Interviewer: The target is a bacterial Zn-ribbon domain-containing OB-fold protein.

Target sequence: MTTTEAVRPLLPVIEPNDGHPYVAGSRCKACGHTYVGTRDVCAKCTARDAMEHVQLAETGKVWAWTVVHRSFPGVATPFVDVIVDLDDGAHIKGTLVDVEPDAVTPDMPVRMVFREVIPAGADKPYLTYLFVPAQGAAA

Starting binder: GLKGADKPIRVIFLKTGEEIYITALELVEEIEELMEENPDKFDFLYSKKNRDKAVNDFFGAIIYFQEKNGVELDTEDQKNLIEVFRQLHQ

Backbone model:
């Protein structure tokens, strides 16, 4: 349960948006390709001065994943890191949770969720995003 | 041809903020060497039989490379490295 004071974002790309957080992105007005965060030059078409701020899509599909097996005190393993192909075309790294690592498949539908975490060595929560399997996503 | 093999990848050193550029192919080759040097971390022998497994291990190796060398690659560049890797091992 969040208070009226916003929990500090864990990452600069996370916009608190008065309790309605989103991940900030950039869309090229010349070609339509979308990126995470701020960008001056489109990596796809090389246009300059064409980037506009957008809120990234919050659903997508697993584009690539890897299972991290490292054992850390206090950190459950294994866990799954992913690159997600978001519905707006942006590619974003994150952690995929609420799934057995062996059940991850190519193009698995996922959705972004925002959660509070306490990073190692911190004494208060920060707001981050994670991915979960999309419940009820259309095939 | 290998699409994207000559594309420059920006490697950002986290402690200094310094940047260097290396081609995607050269970096893929360096990361593959890292995988071969660390058989306890990467299941290289089974990757030949399973395309998804090979990609998964290579993605894990990109993450390990960044941690080991104190560098950062953006997500688009990591995607491009994976795409070059896939073409090399078709």
């Amino acid at each position: 349960m969040t208070t009226t004071e916003a929990v500090r974002p864990l990452l600069p790309v996370i916009e608190p948006n008065d309790g309605h957080p989103y991940v900030a992105g950039s869309r090229c007005k010349a070609c339509g390709h979308t990126y995470v965060g701020t960008r001056d030059v489109c990596a796809k078409c090389t246009a300059r001065d064409a980037m506009e701020h957008v809120q990234l899509a919050e659903t997508g599909k697993v584009w690539a994943w890897t299972v991290v097996h490292r054992s850390f005190p206090g950190v459950a393993t294994p866990f799954v890191d992913v690159i997600v192909d978001l519905d707006d075309g942006a590619h974003i790294k994150g952690t995929l949770v609420d799934v057995e690592p062996d059940a991850v498949t190519p193009d698995m539908p996922v959705r972004m969720v925002f959660r509070e975490v306490i990073p190692a060595g911190a004494d208060k929560p920060y707001l981050t995003y994670l991915f979960v399997p999309a419940q009820g996503a259309a095939a | 041809g290998l699409k994207g093999a000559d594309k420059p990848i920006r490697v950002i050193f986290l402690k200094t903020g310094e940047e260097i550029y290396i081609t995607a192919l050269e970096l893929v080759e360096e990361i593959e060497e890292l995988m071969e040097e660390n058989p306890d971390k990467f299941d290289f022998l089974y990757s030949k039989k399973n395309r998804d497994k090979a990609v998964n291990d290579f993605f894990g190796a990109i993450i390990y490379f960044q941690e080991k060398n104190g560098v950062e690659l953006d997500t688009e560049d990591q995607k491009n490295l994976i795409e070059v890797f896939r073409q090399l091992h078709q």

Designer: All structures and binding outcomes here come from computer prediction, not measurement.

Interviewer: What does N56I+K79W do?

Designer: It is predicted to bind far worse. In the parent sequence, binder Asn56 in helix 2 rests against target Trp65 and makes a backbone hydrogen bond to Thr66, while binder Lys79 in helix 3 meets target Trp63 and His91. The variant cannot be placed reliably, so neither swap can be singled out.

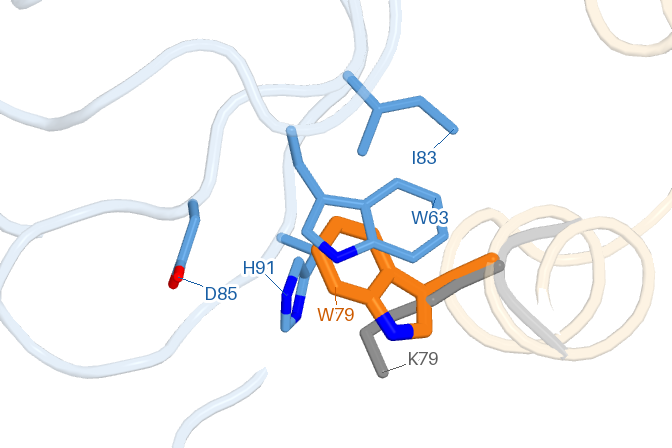
K79W is overlaid on the parent's pose near target Trp63, Asp85 and His91, with the old side chain gray, the new one orange and target residues blue. Dashes in these pictures mark polar contacts in a single prediction; the text counts only contacts that most of the models share.

Interviewer: How about G60L+Y64D+K79L?

Designer: Predicted affinity is lower. Binder Leu60 settles against target Thr66, and Leu79 adds target Ile83 to that position's contacts. However, Y64D removes a glancing contact with target Arg70, and binder Glu83 leaves target Trp63. The added hydrophobic contact apparently cannot compensate.

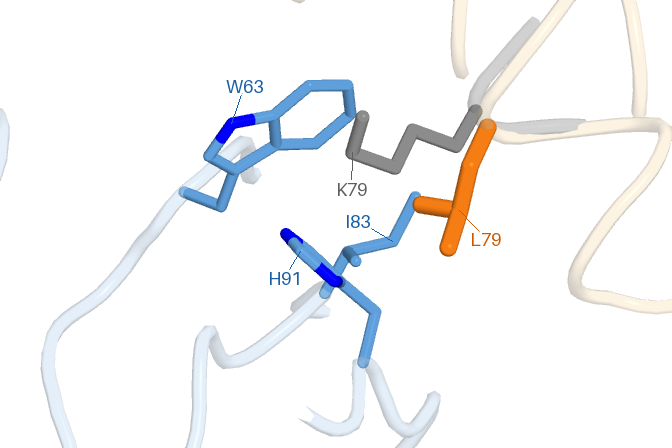
K79L is shown with target Trp63, Ile83 and His91.

Interviewer: And Y46N+F59L+E67D?

Designer: That comes out far behind in the prediction. Binder Phe59, in helix 2, covers target strand residues Ala64, Trp65, Thr66, Val82 and Ile83; the smaller leucine loses Val82 and Ile83. Binder loop position 46 has no lasting contact either way, and E67D loses a faint one with target Arg70. Any of these swaps could contribute.

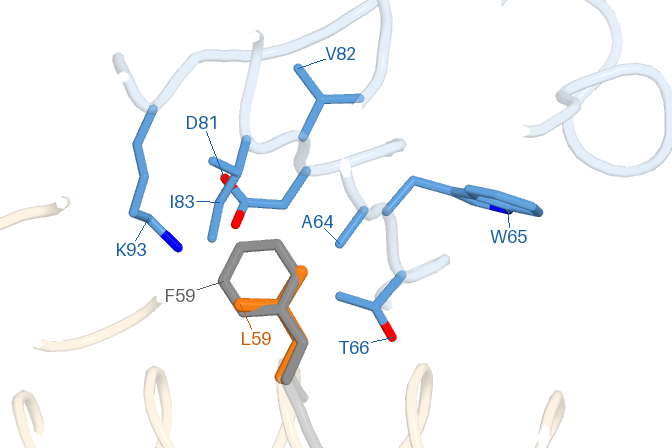
F59L is shown with target Ala64, Trp65, Thr66, Val82 and Ile83.

Interviewer: What happens with D52Q+F59L?

Designer: Predicted binding is essentially unchanged. Binder Gln52, in helix 2, keeps target Trp65, reaches Pro106 and hydrogen-bonds to the backbone of Trp63. Binder Leu59 retains target Ile83 this time. Leucine seems tolerable here, though the glutamine might be offsetting a cost.

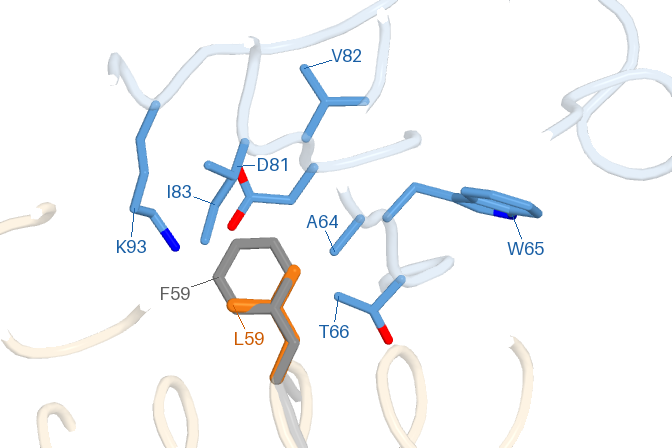
F59L appears beside target Ala64, Trp65, Thr66 and Ile83.

Interviewer: What about I63N+T75W?

Designer: The pair is computed to be unfavorable. Binder position 63, in helix 2, trades contact with target Asp81 for a hydrogen bond to Lys93. In helix 3, binder Trp75 keeps target Ile92 but exchanges His91 for Lys93. Tryptophan may be too bulky for threonine's place.

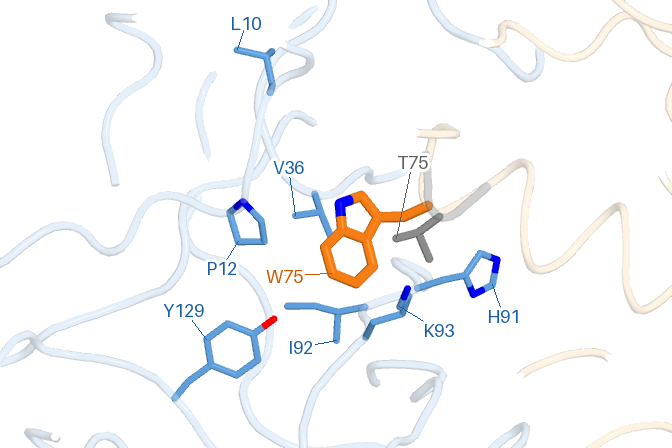
T75W is shown with target His91, Ile92 and Lys93.

Interviewer: How does N56D+F59W+E67D fare?

Designer: Predicted affinity is far lower. No dependable arrangement emerges, so there are no new contacts to interpret. A negative charge beside target Trp65, or a larger ring over the strands, could plausibly disturb the fit.

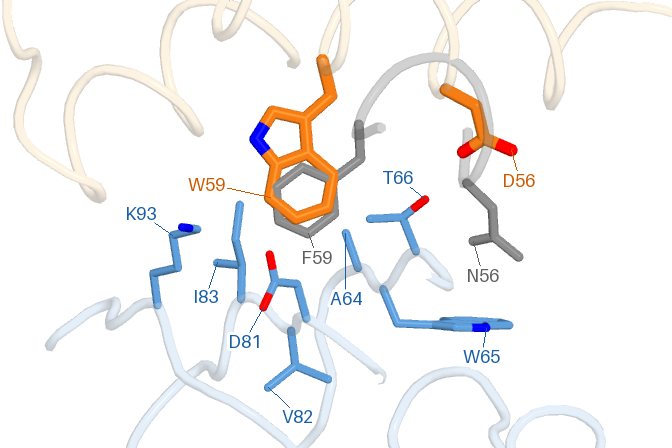
F59W and N56D are shown with target Trp65, Thr66 and Ile83.

Interviewer: And F59G+Y64F?

Designer: It is predicted to bind much worse, again with no trustworthy placement. Glycine removes the side chain covering the target's strands and tends to destabilize helices. That seems a likelier cause than losing a hydroxyl near target Arg70.

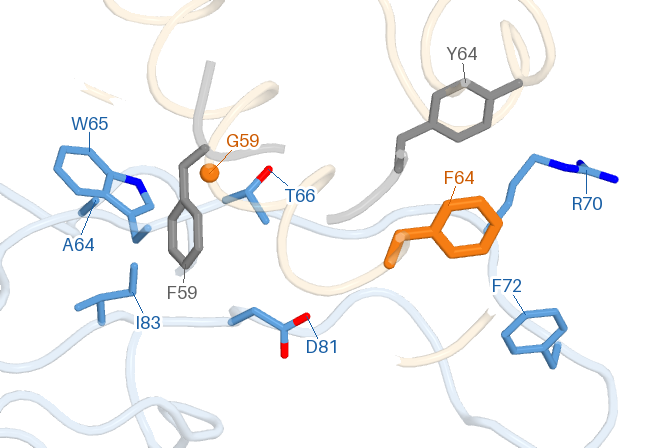
F59G and Y64F appear with target Trp65, Arg70 and Ile83.

Interviewer: What does N56Q+E83L give?

Designer: It comes out ahead in the prediction and becomes the parent sequence. Binder Gln56 preserves asparagine's contacts. Binder Leu83 lies against target Trp63 as glutamate does, but a nonpolar side chain may suit that ring better. Binder Lys79 also gains a salt bridge to target Asp85 and a hydrogen bond to His91. Neither swap earns the credit alone.

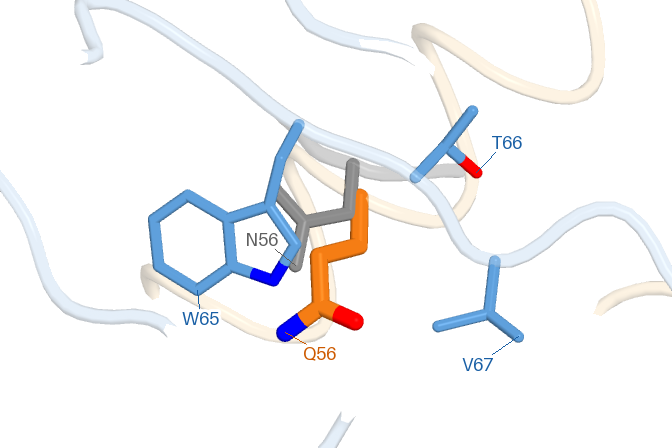
N56Q is shown with target Trp65, Thr66 and Val67.

Interviewer: How about E76F+I82L+L83F?

Designer: This is computed to be strongly unfavorable. Along helix 3, binder Phe76 reaches target Tyr35 but gives up glutamate's hydrogen bond to His91. Binder Leu82 stays against target Trp63, while binder Phe83 only grazes it. A poorer fit around that tryptophan may contribute.

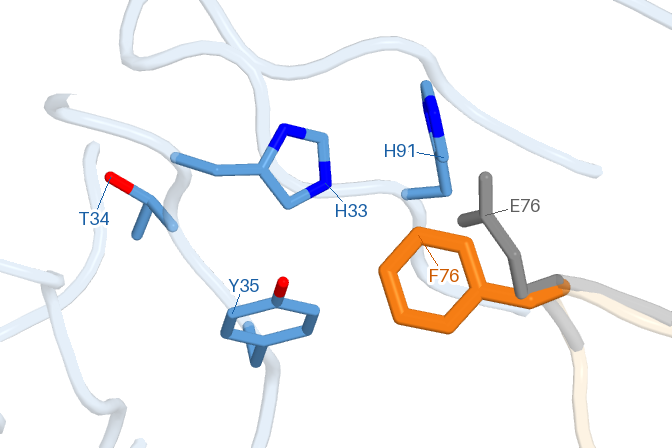
E76F is shown with target His33, Tyr35 and His91.

Interviewer: And F59P+E76D?

Designer: It falls far behind in the prediction. Binder Pro59 retains only target Thr66, and binder Gln56 loses its hold on target Trp65 and Thr66. Proline probably distorts helix 2, outweighing the new hydrogen bond from binder Asp76 to target His33.

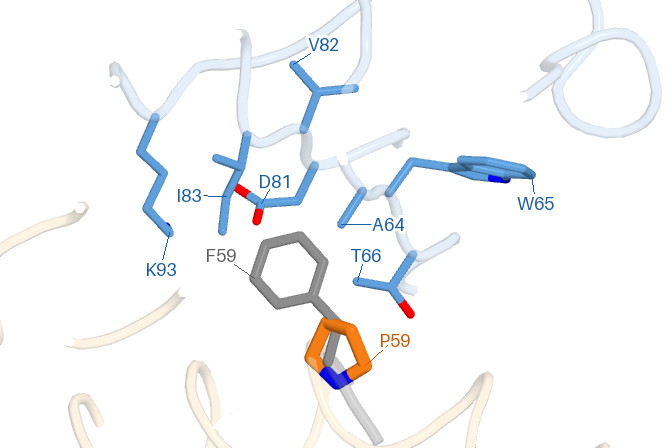
F59P appears beside target Trp65, Thr66 and Ile83.

Interviewer: What happens with E76F+K79I+L83D?

Designer: The prediction is about level, so the parent sequence stays. Binder Ile79 keeps nonpolar contacts but loses lysine's bonds to target Asp85 and His91. Binder Phe76 moves onto target Tyr35 and Ala43, binder Asp83 still touches target Trp63, and binder Arg86 hydrogen-bonds to that tryptophan's backbone. Gains and losses may cancel.

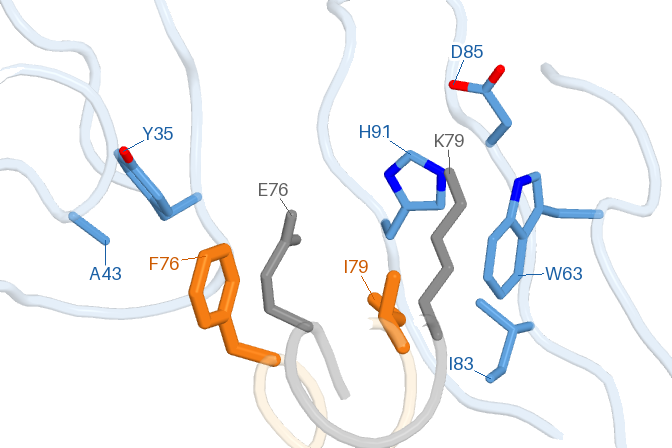
K79I and E76F are shown with target Tyr35, Trp63, Asp85 and His91.

Interviewer: What about D52R+I82F?

Designer: That variant is predicted to bind worse. Binder Arg52 leans on target Trp65 and Pro106, where aspartate only brushes the proline. Binder Phe82 reaches target Ile83, but binder Thr75 loses that same residue and binder Leu83 loses target Trp63. The larger ring may displace its neighbors.

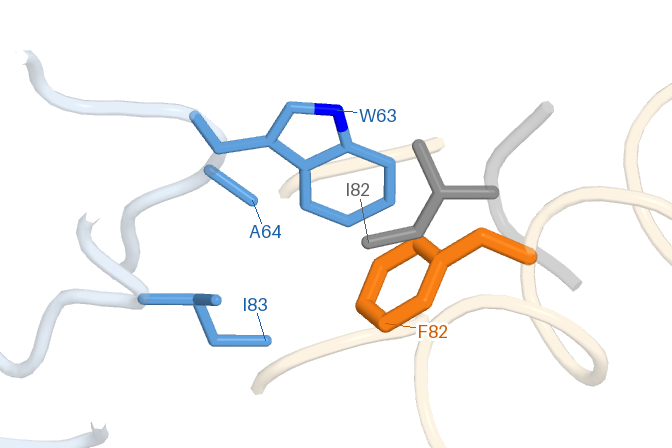
I82F is shown with target Trp63, Ala64 and Ile83.

Interviewer: And F59M+Q66W?

Designer: Predicted affinity is lower. Binder Met59 covers much the same surface as phenylalanine, exchanging target Lys93 for Asp81. Binder Trp66 finds no stable partner, whereas glutamine skims target Lys93. These contacts do not clearly explain the decline.

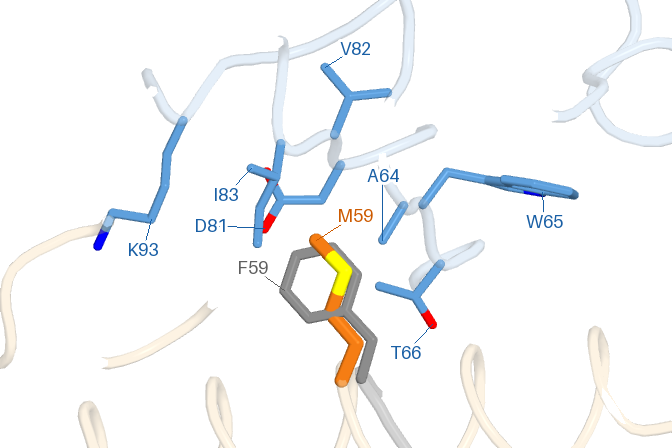
F59M appears with target Trp65, Asp81, Ile83 and Lys93.

Interviewer: How does Q56M+F59L fare?

Designer: It is computed to be favorable, and both swaps carry forward. Binder Met56 keeps glutamine's contacts and also nestles against target Thr66. Binder Leu59 lets go of target Val82 and Lys93 but holds Ala64, Trp65, Thr66 and Ile83. Sitting about a helical turn apart, these side chains may fit the strands well together.

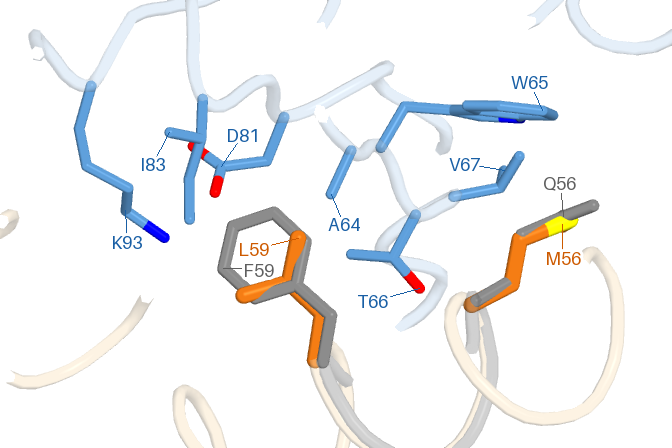
F59L and Q56M are shown with target Ala64, Trp65, Thr66 and Ile83.

Interviewer: What does D52Q+M56N+K79R do?

Designer: It comes out behind in the prediction. Binder Gln52 again bonds to the backbone of target Trp63, but the shorter binder Asn56 loses target Thr66, bonding to Trp65's backbone instead. Binder Arg79 preserves the salt bridge with target Asp85 without the hydrogen bond to His91. Either loss could matter.

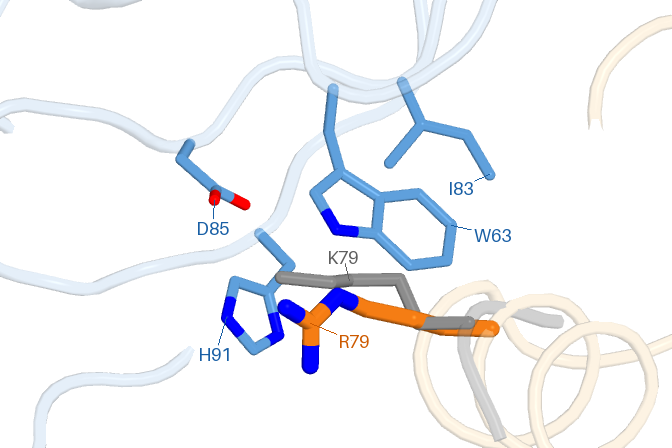
K79R is shown with target Trp63, Asp85 and His91.

Interviewer: And M56Q+I63N+E76D?

Designer: It is predicted to bind better and becomes the parent sequence. Binder Gln56 retains methionine's contacts. Binder Asn63 hydrogen-bonds to target Lys93, replacing a nonpolar contact with the acidic Asp81. Binder Asp76 stays against target His91 and bonds to His33. These polar pairings may outweigh any repulsion as binder Arg10 nears target Arg39. The earlier setbacks involving I63N and E76D may therefore stem from their companion swaps.

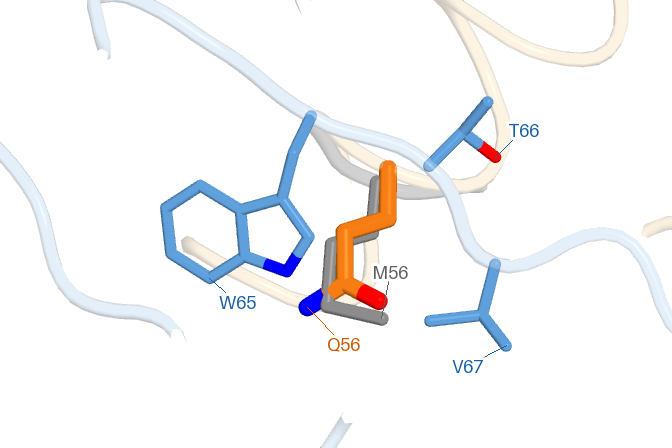
M56Q is shown with target Trp65, Thr66 and Val67.

Interviewer: Which design ranks highest overall?

Designer: That last variant, which is predicted to bind far better than the start and has a confidently modelled interface. It carries N56Q+F59L+I63N+E76D+E83L.

Its sequence: GLKGADKPIRVIFLKTGEEIYITALELVEEIEELMEENPDKFDFLYSKKNRDKAVQDFLGAINYFQEKNGVELDTDDQKNLILVFRQLHQ

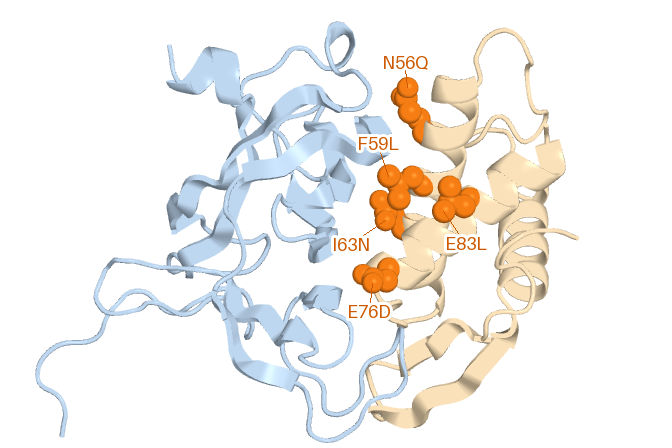
The whole final complex has the target in pale blue, the binder in pale orange and side chains differing from the start as orange spheres.

Interviewer: What does this target want from a binder?

Designer: The predictions favor helices 2 and 3 covering the target's strands around Trp63, Trp65 and Ile83. On the binder, that means leucine or phenylalanine at 59, glutamine or methionine at 56, isoleucine at 82 and leucine at 83.

Around that patch they favor polar partners: binder Asn63 and Gln78 for target Lys93, binder Asp74 for target Arg39, binder Asp76 for target His33, and binder Lys79 for target Asp85 and His91.

They disfavor variants with glycine, proline or tryptophan at binder position 59, isoleucine or aspartate at 56, or large aromatic rings at 75, 79, 82 or 83. Because every variant combines swaps, each of these preferences is an inference that may depend on its neighbors.